Student: The target is a TATA-box-binding protein from Thermoplasmata: MVDVVVENIVVSAQVADEIDLDKLSKELPEAQYNPDLFPGLTIRSVSPRAAVILFSNGKAVCTGAKNIGDARDAVKKVCGMLGSKGFAVNKNPRVTVQNMVVSTNLKRDIDLGSIADSLKTKVEYEPERFPGLVYRTESDVVLLVFNSGRVVGTGGKSKKEMEMALKGLMEEISSIGVIEK

The starting nanobody is: DVQLVESGGGLVQPGGSLRLSCAASGRILVTLLDGWFRQAPGKAREFVVAIILGEKTNDAVSLEGRFTISRDNAKNTVYLQINSLRPEDTAVYYCASYGYDILDLDDSPPTSLYWGQGTLVTVSS

In silico complex, binder last:
């Protein structure tokens, strides 16, 4: 079993029924808001480290945290701030994990060419354009595999889901055989 | 560099339909928000529709539900289905994504706004 590190967690929450972002931006000059470019208002936090994006339909998206506790804390801080400015908010919104990025190392050199030859349409490998191999699972999980044994993955909603996808990849790679340096 | 690429534009008759698609070329993007914008000749760019982590947001008020966004996470591709096309829908359509490359996980919250180069939709009778 390899050690899997969570590098980023994306969560969402319904923090209000609606939010007047134009009004909020006037009362919160440090926020990033340019509706000509995108309809979200971004509040960056240092403690916990995160970015919270608010939308006019009352949805919040939080990214940048490496654990669910920090993500929840960032959302809760924004709800408190909105309430203090007179916005009608859900003071304790349900926070849902929507995506995460993980990394691991298989601790061996990987022959990506042999994997691509064996797995064919299950993978994308164009080393002249990108040195990594893209392994797409039947779920939303995608894994990038490098010849050093480093793997970066995304698309799962829990660490366990990502670990299961990695186990599946390792089983397929083992059946093909790998080349050690 | 991440590059979004639109496809599916073209010439269509009023009342017709088109499906536009948008994907990152050669990179894996985690997107927090995907959206479509359009710019008609001589007009400002306007918001069309967006999807937030798999949930559709509001359309622009004037679109009357004729525009449907969807996302295929396995293909990392965003779609715009445009129905009942009208001459006033003639525009360059841009996809945009707010998110990050999964390989760019430095100390900052790693978010950037990515745009496509646009695809022309022409509606003429």
């Amino acid at each position: 079993m390899v050690d899997v590190v969570v590098e980023n967690i994306v969560v969402s929450a319904q923090v209000a029924d609606e939010i007047d972002l134009d009004k909020l931006s006037k009362e919160l000059p440090e926020a990033q808001y340019n509706p000509d470019l995108f309809p979200g208002l971004t509040i960056r936090s240092v403690s916990p480290r995160a970015a919270v994006i608010l939308f006019s339909n009352g949805k919040a998206v939080c990214t940048g945290a490496k654990n669910i506790g920090d993500a929840r804390d960032a959302v809760k801080k924004v709800c408190g701030m909105l309430g203090s400015k007179g916005f009608a908010v859900n003071k304790n919104p349900r926070v849902t994990v929507q995506n995460m990025v993980v990394s691991t190392n298989l601790k061996r050199d990987i022959d990506l060419g042999s994997i691509a030859d064996s797995l064919k349409t299950k993978v994308e490998y164009e080393p002249e354009r990108f040195p990594g191999l893209v392994y797409r699972t039947e779920s939303d999980v995608v894994l990038l595999v490098f010849n050093s044994g480093r793997v970066v993955g995304t698309g799962g909603k829990s660490k366990k889901e990502m670990e299961m996808a990695l186990k599946g990849l390792m089983e397929e790679i083992s059946s093909i055989g790998v080349i050690e340096k | 560099d991440v590059q979004l690429v639109e496809s599916g534009g073209g010439l269509v008759q009023p009342g017709g339909s088109l499906r536009l698609s948008c994907a990152a070329s050669g990179r894996i993007l985690v997107t927090l928000l995907d959206g479509w914008f359009r710019q008609a000749p001589g007009k400002a760019r306007e918001f069309v529709v967006a999807i937030i982590l798999g949930e559709k947001t509001n359309d622009a008020v004037s679109l009357e539900g004729r525009f449907t966004i969807s996302r295929d996470n396995a293909k990392n591709t965003v779609y715009l289905q445009i129905n009942s096309l009208r001459p006033e829908d003639t525009a360059v359509y841009y996809c945009a994504s707010y998110g990050y490359d999964i390989l760019d996980l430095d100390d900052s919250p790693p978010t950037s706004l990515y745009w496509g180069q646009g695809t022309l939709v022409t509606v003429s009778s």

Where do they meet?

Tutor: Mostly on the target's strands, a hydrophobic surface including Val10, Val61, Val101 and Leu144, bordered by loops carrying Phe38 and Phe130 and by charged residues such as Arg44. All three of the binder's CDR loops contribute. Numbering is sequential along each chain, not an antibody scheme. Every structure and outcome here is computed, and none is measured.

Student: Is L33Y/L105I favourable for binding?

Tutor: Unfavourable, by prediction. Binder Leu33 in CDR1 rests against target Phe38, Pro39 and Phe55, and Leu105 in CDR3 against target Glu7 and Val101. The candidate has no reliable pose. Tyrosine's bulk or isoleucine's branching could be responsible, but they change together.

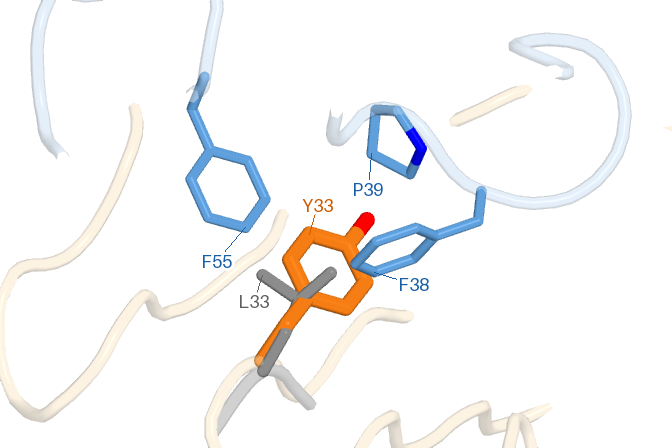
Binder L33Y beside target Phe38, Pro39 and Phe55, with the old side chain gray, the new one orange and target residues blue. Throughout, dashed lines are the polar contacts of just the one model drawn; the text goes by what most predictions agree on, which may be fewer bonds.

Student: Does A96Y make the binder less sticky?

Tutor: Yes, the prediction is less sticky. Binder Ala96, at the base of CDR3, touches target Phe38. With tyrosine the complex cannot be placed confidently, perhaps because a ring needs more room than that methyl group occupies.

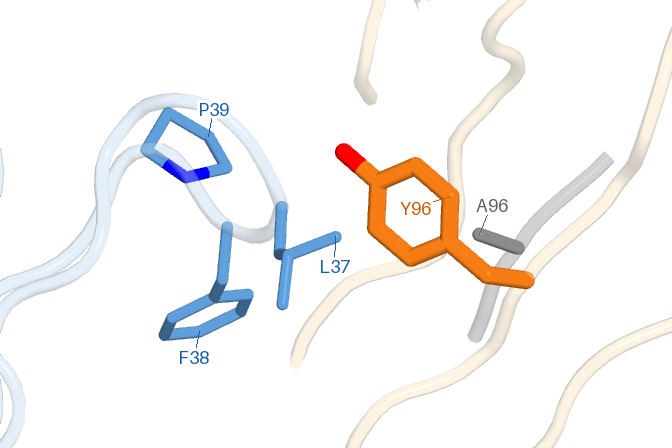
Binder A96Y near target Leu37, Phe38 and Pro39.

Student: Should I expect L32I/D107N to leave binding intact?

Tutor: Expect a large change for the worse. Binder Leu32 in CDR1 lies on target Val10, Val61 and Thr63, while Asp107 in CDR3 has a backbone-mediated hydrogen bond with target Arg49. The candidate reshapes one and neutralises the other, and no dependable pose remains to show which matters.

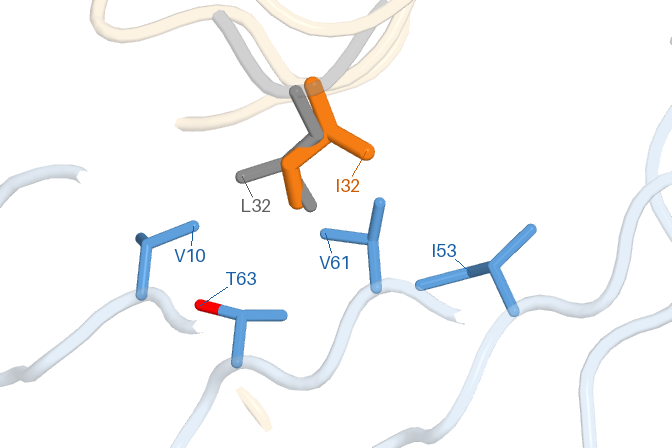
Binder L32I with target Val10, Ile53, Val61 and Thr63.

Student: Is T111E a stronger binder?

Tutor: Yes, it is predicted to be stronger. Binder Thr111 in CDR3 hydrogen-bonds to target Arg44; glutamate makes a salt bridge there and also reaches target Thr63. Pairing the charges plausibly outweighs binder Pro109 losing touch with target Ala50 and Ala51. This becomes the incumbent, the design to beat and build on.

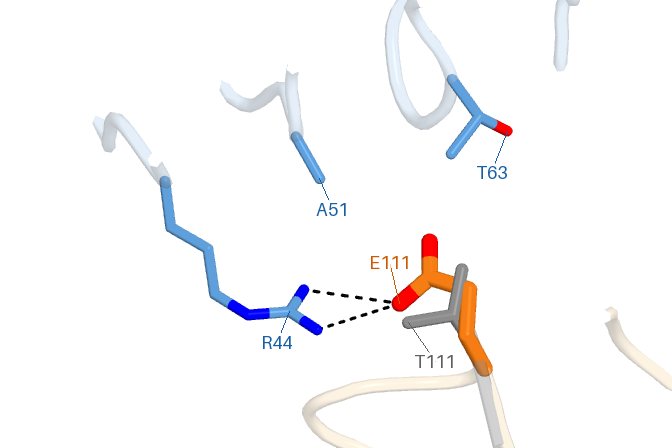
Binder T111E with target Arg44, Ala51 and Thr63.

Student: What does Y98Q/S108D do?

Tutor: It enhances predicted binding. In CDR3, binder Gln98 keeps tyrosine's contacts with target Phe38 and Ile53, but hydrogen-bonds to target Thr42 instead of Arg44. Binder Ser108 has no stable partner, whereas aspartate lies against target Arg49, a suitable neighbour for an acid. Binder Pro109 also regains the two target alanines. Either mutation may deserve the credit, and both join the incumbent.

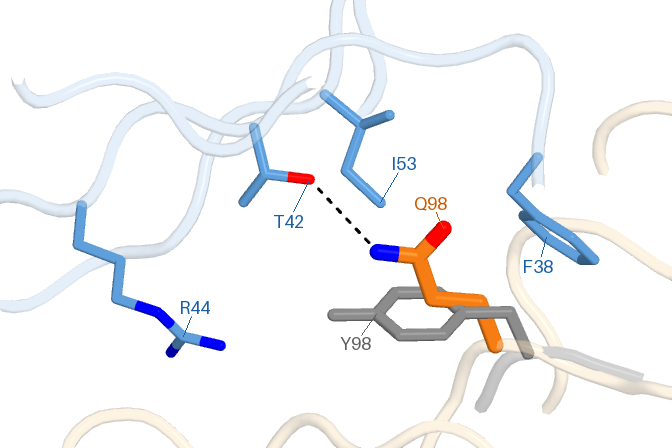
Binder Y98Q with target Phe38, Thr42, Arg44 and Ile53.

Student: Is Y100F/E111D favourable or unfavourable?

Tutor: Neither; it looks neutral in the prediction. Phenylalanine at binder position 100 in CDR3 loses tyrosine's hydrogen bond to target Asn8 but still covers Asn8, Val10 and Val101. The shorter Asp111 keeps the salt bridge to target Arg44. Ring and charge seem to be the essentials, though opposing effects could cancel. The incumbent stays.

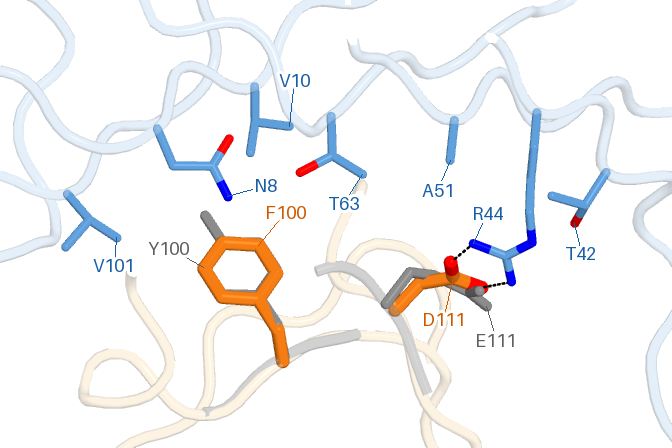
Binder Y100F/E111D with target Asn8, Val10, Arg44 and Val101.

Student: With G26Y, does the binder become less sticky?

Tutor: Yes, far less, as modelled. Binder Gly26 in CDR1 only grazes target Phe130, and tyrosine leaves no trustworthy pose. The loop may need glycine's small size or backbone freedom.

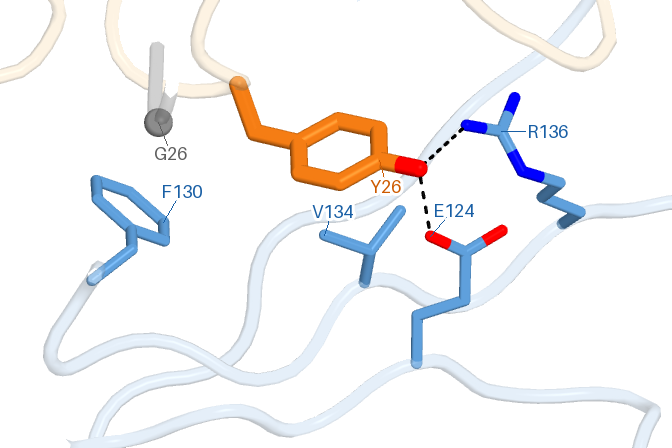
Binder G26Y near target Glu124, Phe130, Val134 and Arg136.

Student: Would P110V leave binding intact or change it?

Tutor: It changes predicted binding for the worse. Binder Pro110 in CDR3 touches target Gly64, while valine contacts target Ala51 and Ile53. Binder Asp108 gains a salt bridge to target Arg44, but binder Leu32 and Gln98 both lose target Ile53, and the hydrogen bond to Thr42 goes. Proline's rigidity probably keeps this loop arranged.

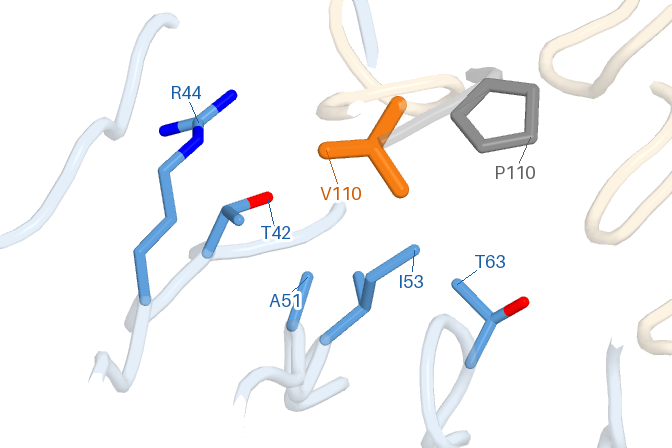
Binder P110V near target Thr42, Arg44, Ala51 and Ile53, with the old binder laid onto the new pose.

Student: Is G26A/Y100I a stronger binder?

Tutor: No, it is predicted to be weaker. Binder Ala26 lacks glycine's faint contact with target Phe130. Binder Ile100 keeps target Asn8 and Val101 but loses Val10 and the hydrogen bond. Binder Leu32 also slips off target Ile53 and Val61, and the bond to Thr42 disappears. Isoleucine may cover too little surface, but Ala26 could share the blame.

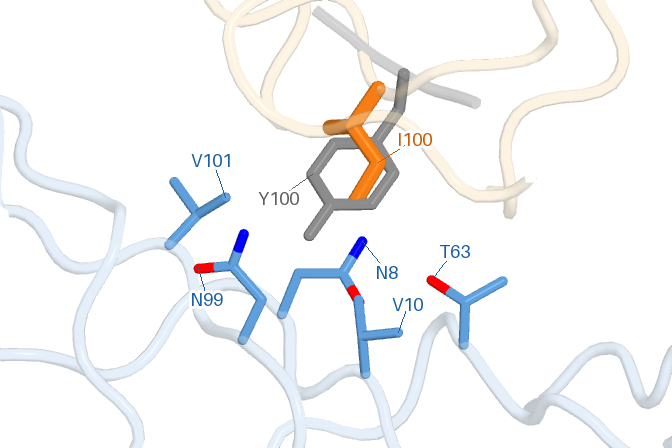
Binder Y100I with target Asn8, Val10 and Val101.

Student: What does Y100S do?

Tutor: It severely impairs modelled binding. Serine holds none of binder Tyr100's contacts with target Asn8, Val10 and Val101, and packing elsewhere suffers, including binder Val30 on target Thr154. Alongside the phenylalanine and isoleucine candidates, this suggests that a broad ring matters more than a hydroxyl.

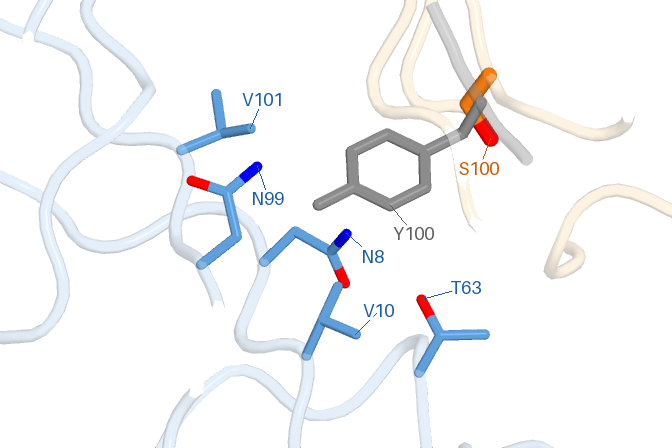
Binder Y100S near target Asn8, Val10 and Val101.

Student: Is I102L favourable?

Tutor: The prediction is strongly unfavourable. Binder Ile102 in CDR3 nestles among target Val101, Leu144, Val152 and Thr154. Leucine is the same size yet yields no confident placement. It branches one carbon farther from the backbone, so shape is the likely problem.

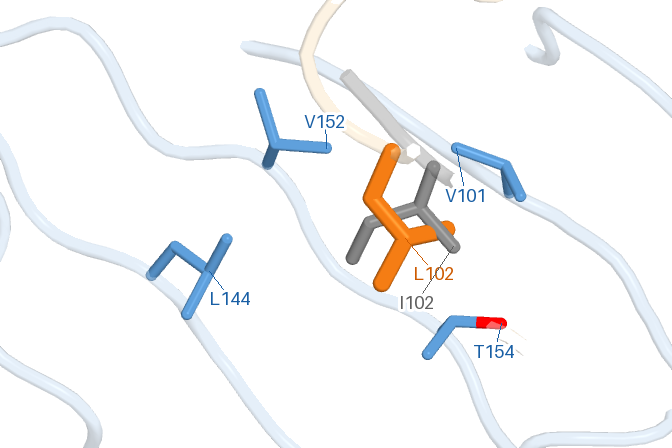
Binder I102L with target Val101, Leu144, Val152 and Thr154, the variant laid onto the earlier design's pose.

Student: Does L103Y make it less sticky?

Tutor: Yes, much less by prediction. Binder Leu103 in CDR3 fits against target Phe130, Leu144, Phe146 and Val152, and tyrosine keeps only the first two. A flat ring with a polar tip presumably cannot settle as deeply into this oily patch.

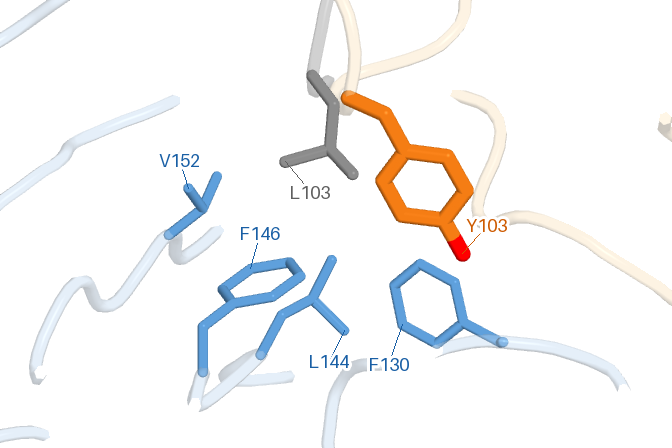
Binder L103Y with target Phe130, Leu144, Phe146 and Val152.

Student: Should I expect I102V to change binding?

Tutor: Expect it to stay about intact. Binder Val102 gives up target Leu144 but holds Val101, Val152 and Thr154. Valine, unlike leucine, shares isoleucine's branching at the beta carbon, which may be what this spot requires. The incumbent keeps Ile102.

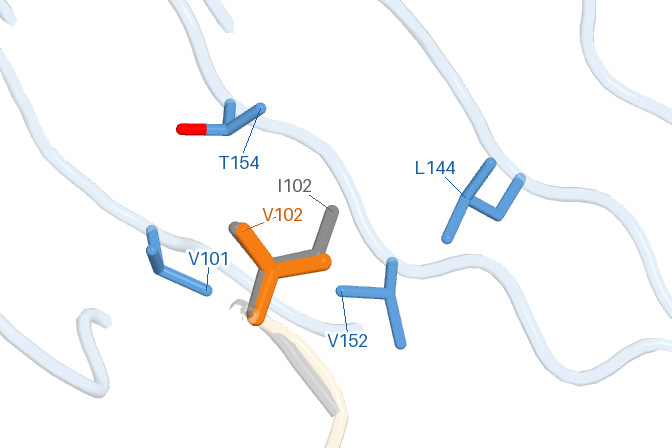
Binder I102V with target Val101, Leu144, Val152 and Thr154.

Student: Is T57S a stronger binder?

Tutor: No, it is computed to be weaker. Neither residue at this CDR2 position makes lasting contact with the target. Binder Gln98 loses target Thr42 and Ile53, but the contacts don't explain how the mutation causes that.

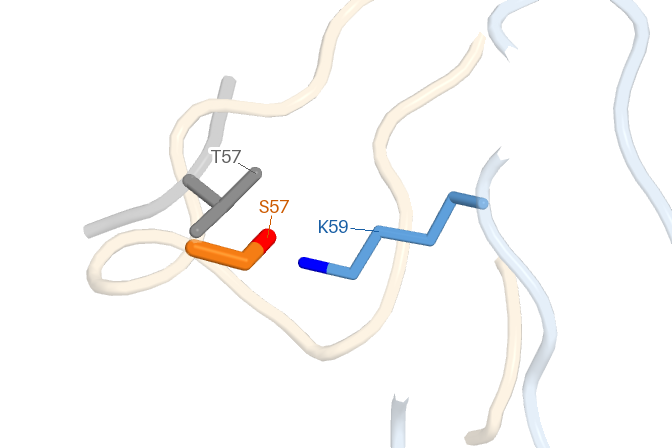
Binder T57S near target Lys59.

Student: What does L53I do?

Tutor: It enhances predicted binding. The binder's Leu53 in CDR2 touches the target's Val61 and Gln98; isoleucine keeps both and adds target Val10, apparently fitting the strand surface better. Binder Glu55 also gains a hydrogen bond to target Asn57, and binder Pro109 a backbone one to target Arg44. This becomes the incumbent.

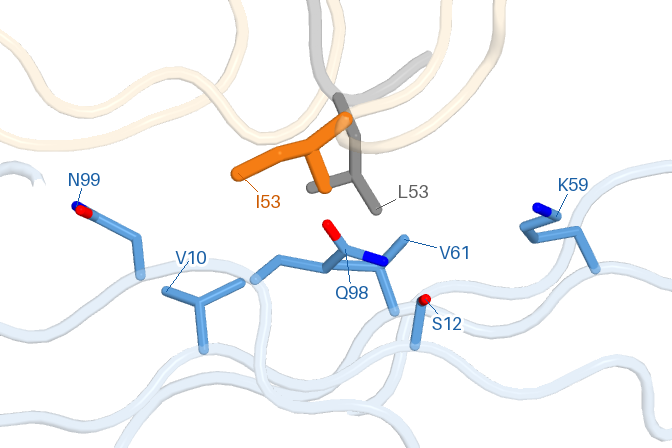
Binder L53I with target Val10, Val61 and Gln98.

Student: Which design is best overall?

Tutor: That one, carrying L53I/Y98Q/S108D/T111E. Its modelled interface is confident, and it is predicted to bind far better than the start: DVQLVESGGGLVQPGGSLRLSCAASGRILVTLLDGWFRQAPGKAREFVVAIIIGEKTNDAVSLEGRFTISRDNAKNTVYLQINSLRPEDTAVYYCASQGYDILDLDDDPPESLYWGQGTLVTVSS

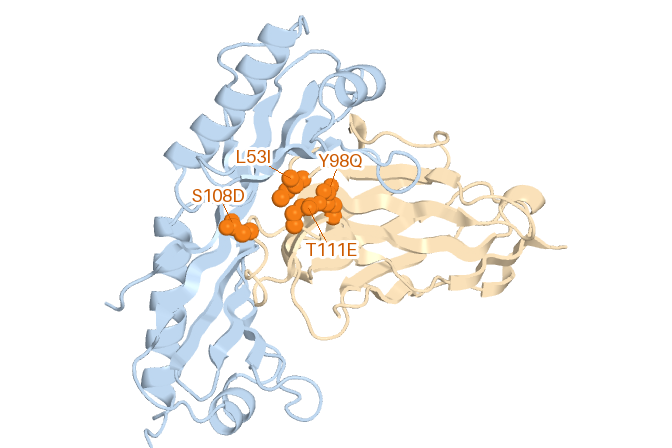
The final complex, with the target pale blue, the binder pale orange and side chains differing from the start as orange spheres.

Student: So what does this target want from a binder?

Tutor: The predictions favour closely fitted hydrophobic side chains on its strands. In the binder, that means beta-branched Ile or Val at 102 against target Val101 and Val152, Leu103 against target Phe130 and Phe146, an aromatic ring at 100 over target Asn8 and Val10, and Ile53 on target Val10 and Val61. Binder Leu32, Leu33 and Leu105 also carry packing and seem worth keeping, though each changes only in a paired mutation.

At the polar edge, they favour an acid at binder position 111 facing target Arg44, and the pair of binder Gln98 and Asp108, which meet target Thr42 and Arg49.

They favour keeping binder Gly26, Thr57 and Pro110, and avoiding tyrosine at 26, 96 or 103, serine at 100 and leucine at 102. On this surface, even swapping leucine and isoleucine can help or hurt, depending on the position.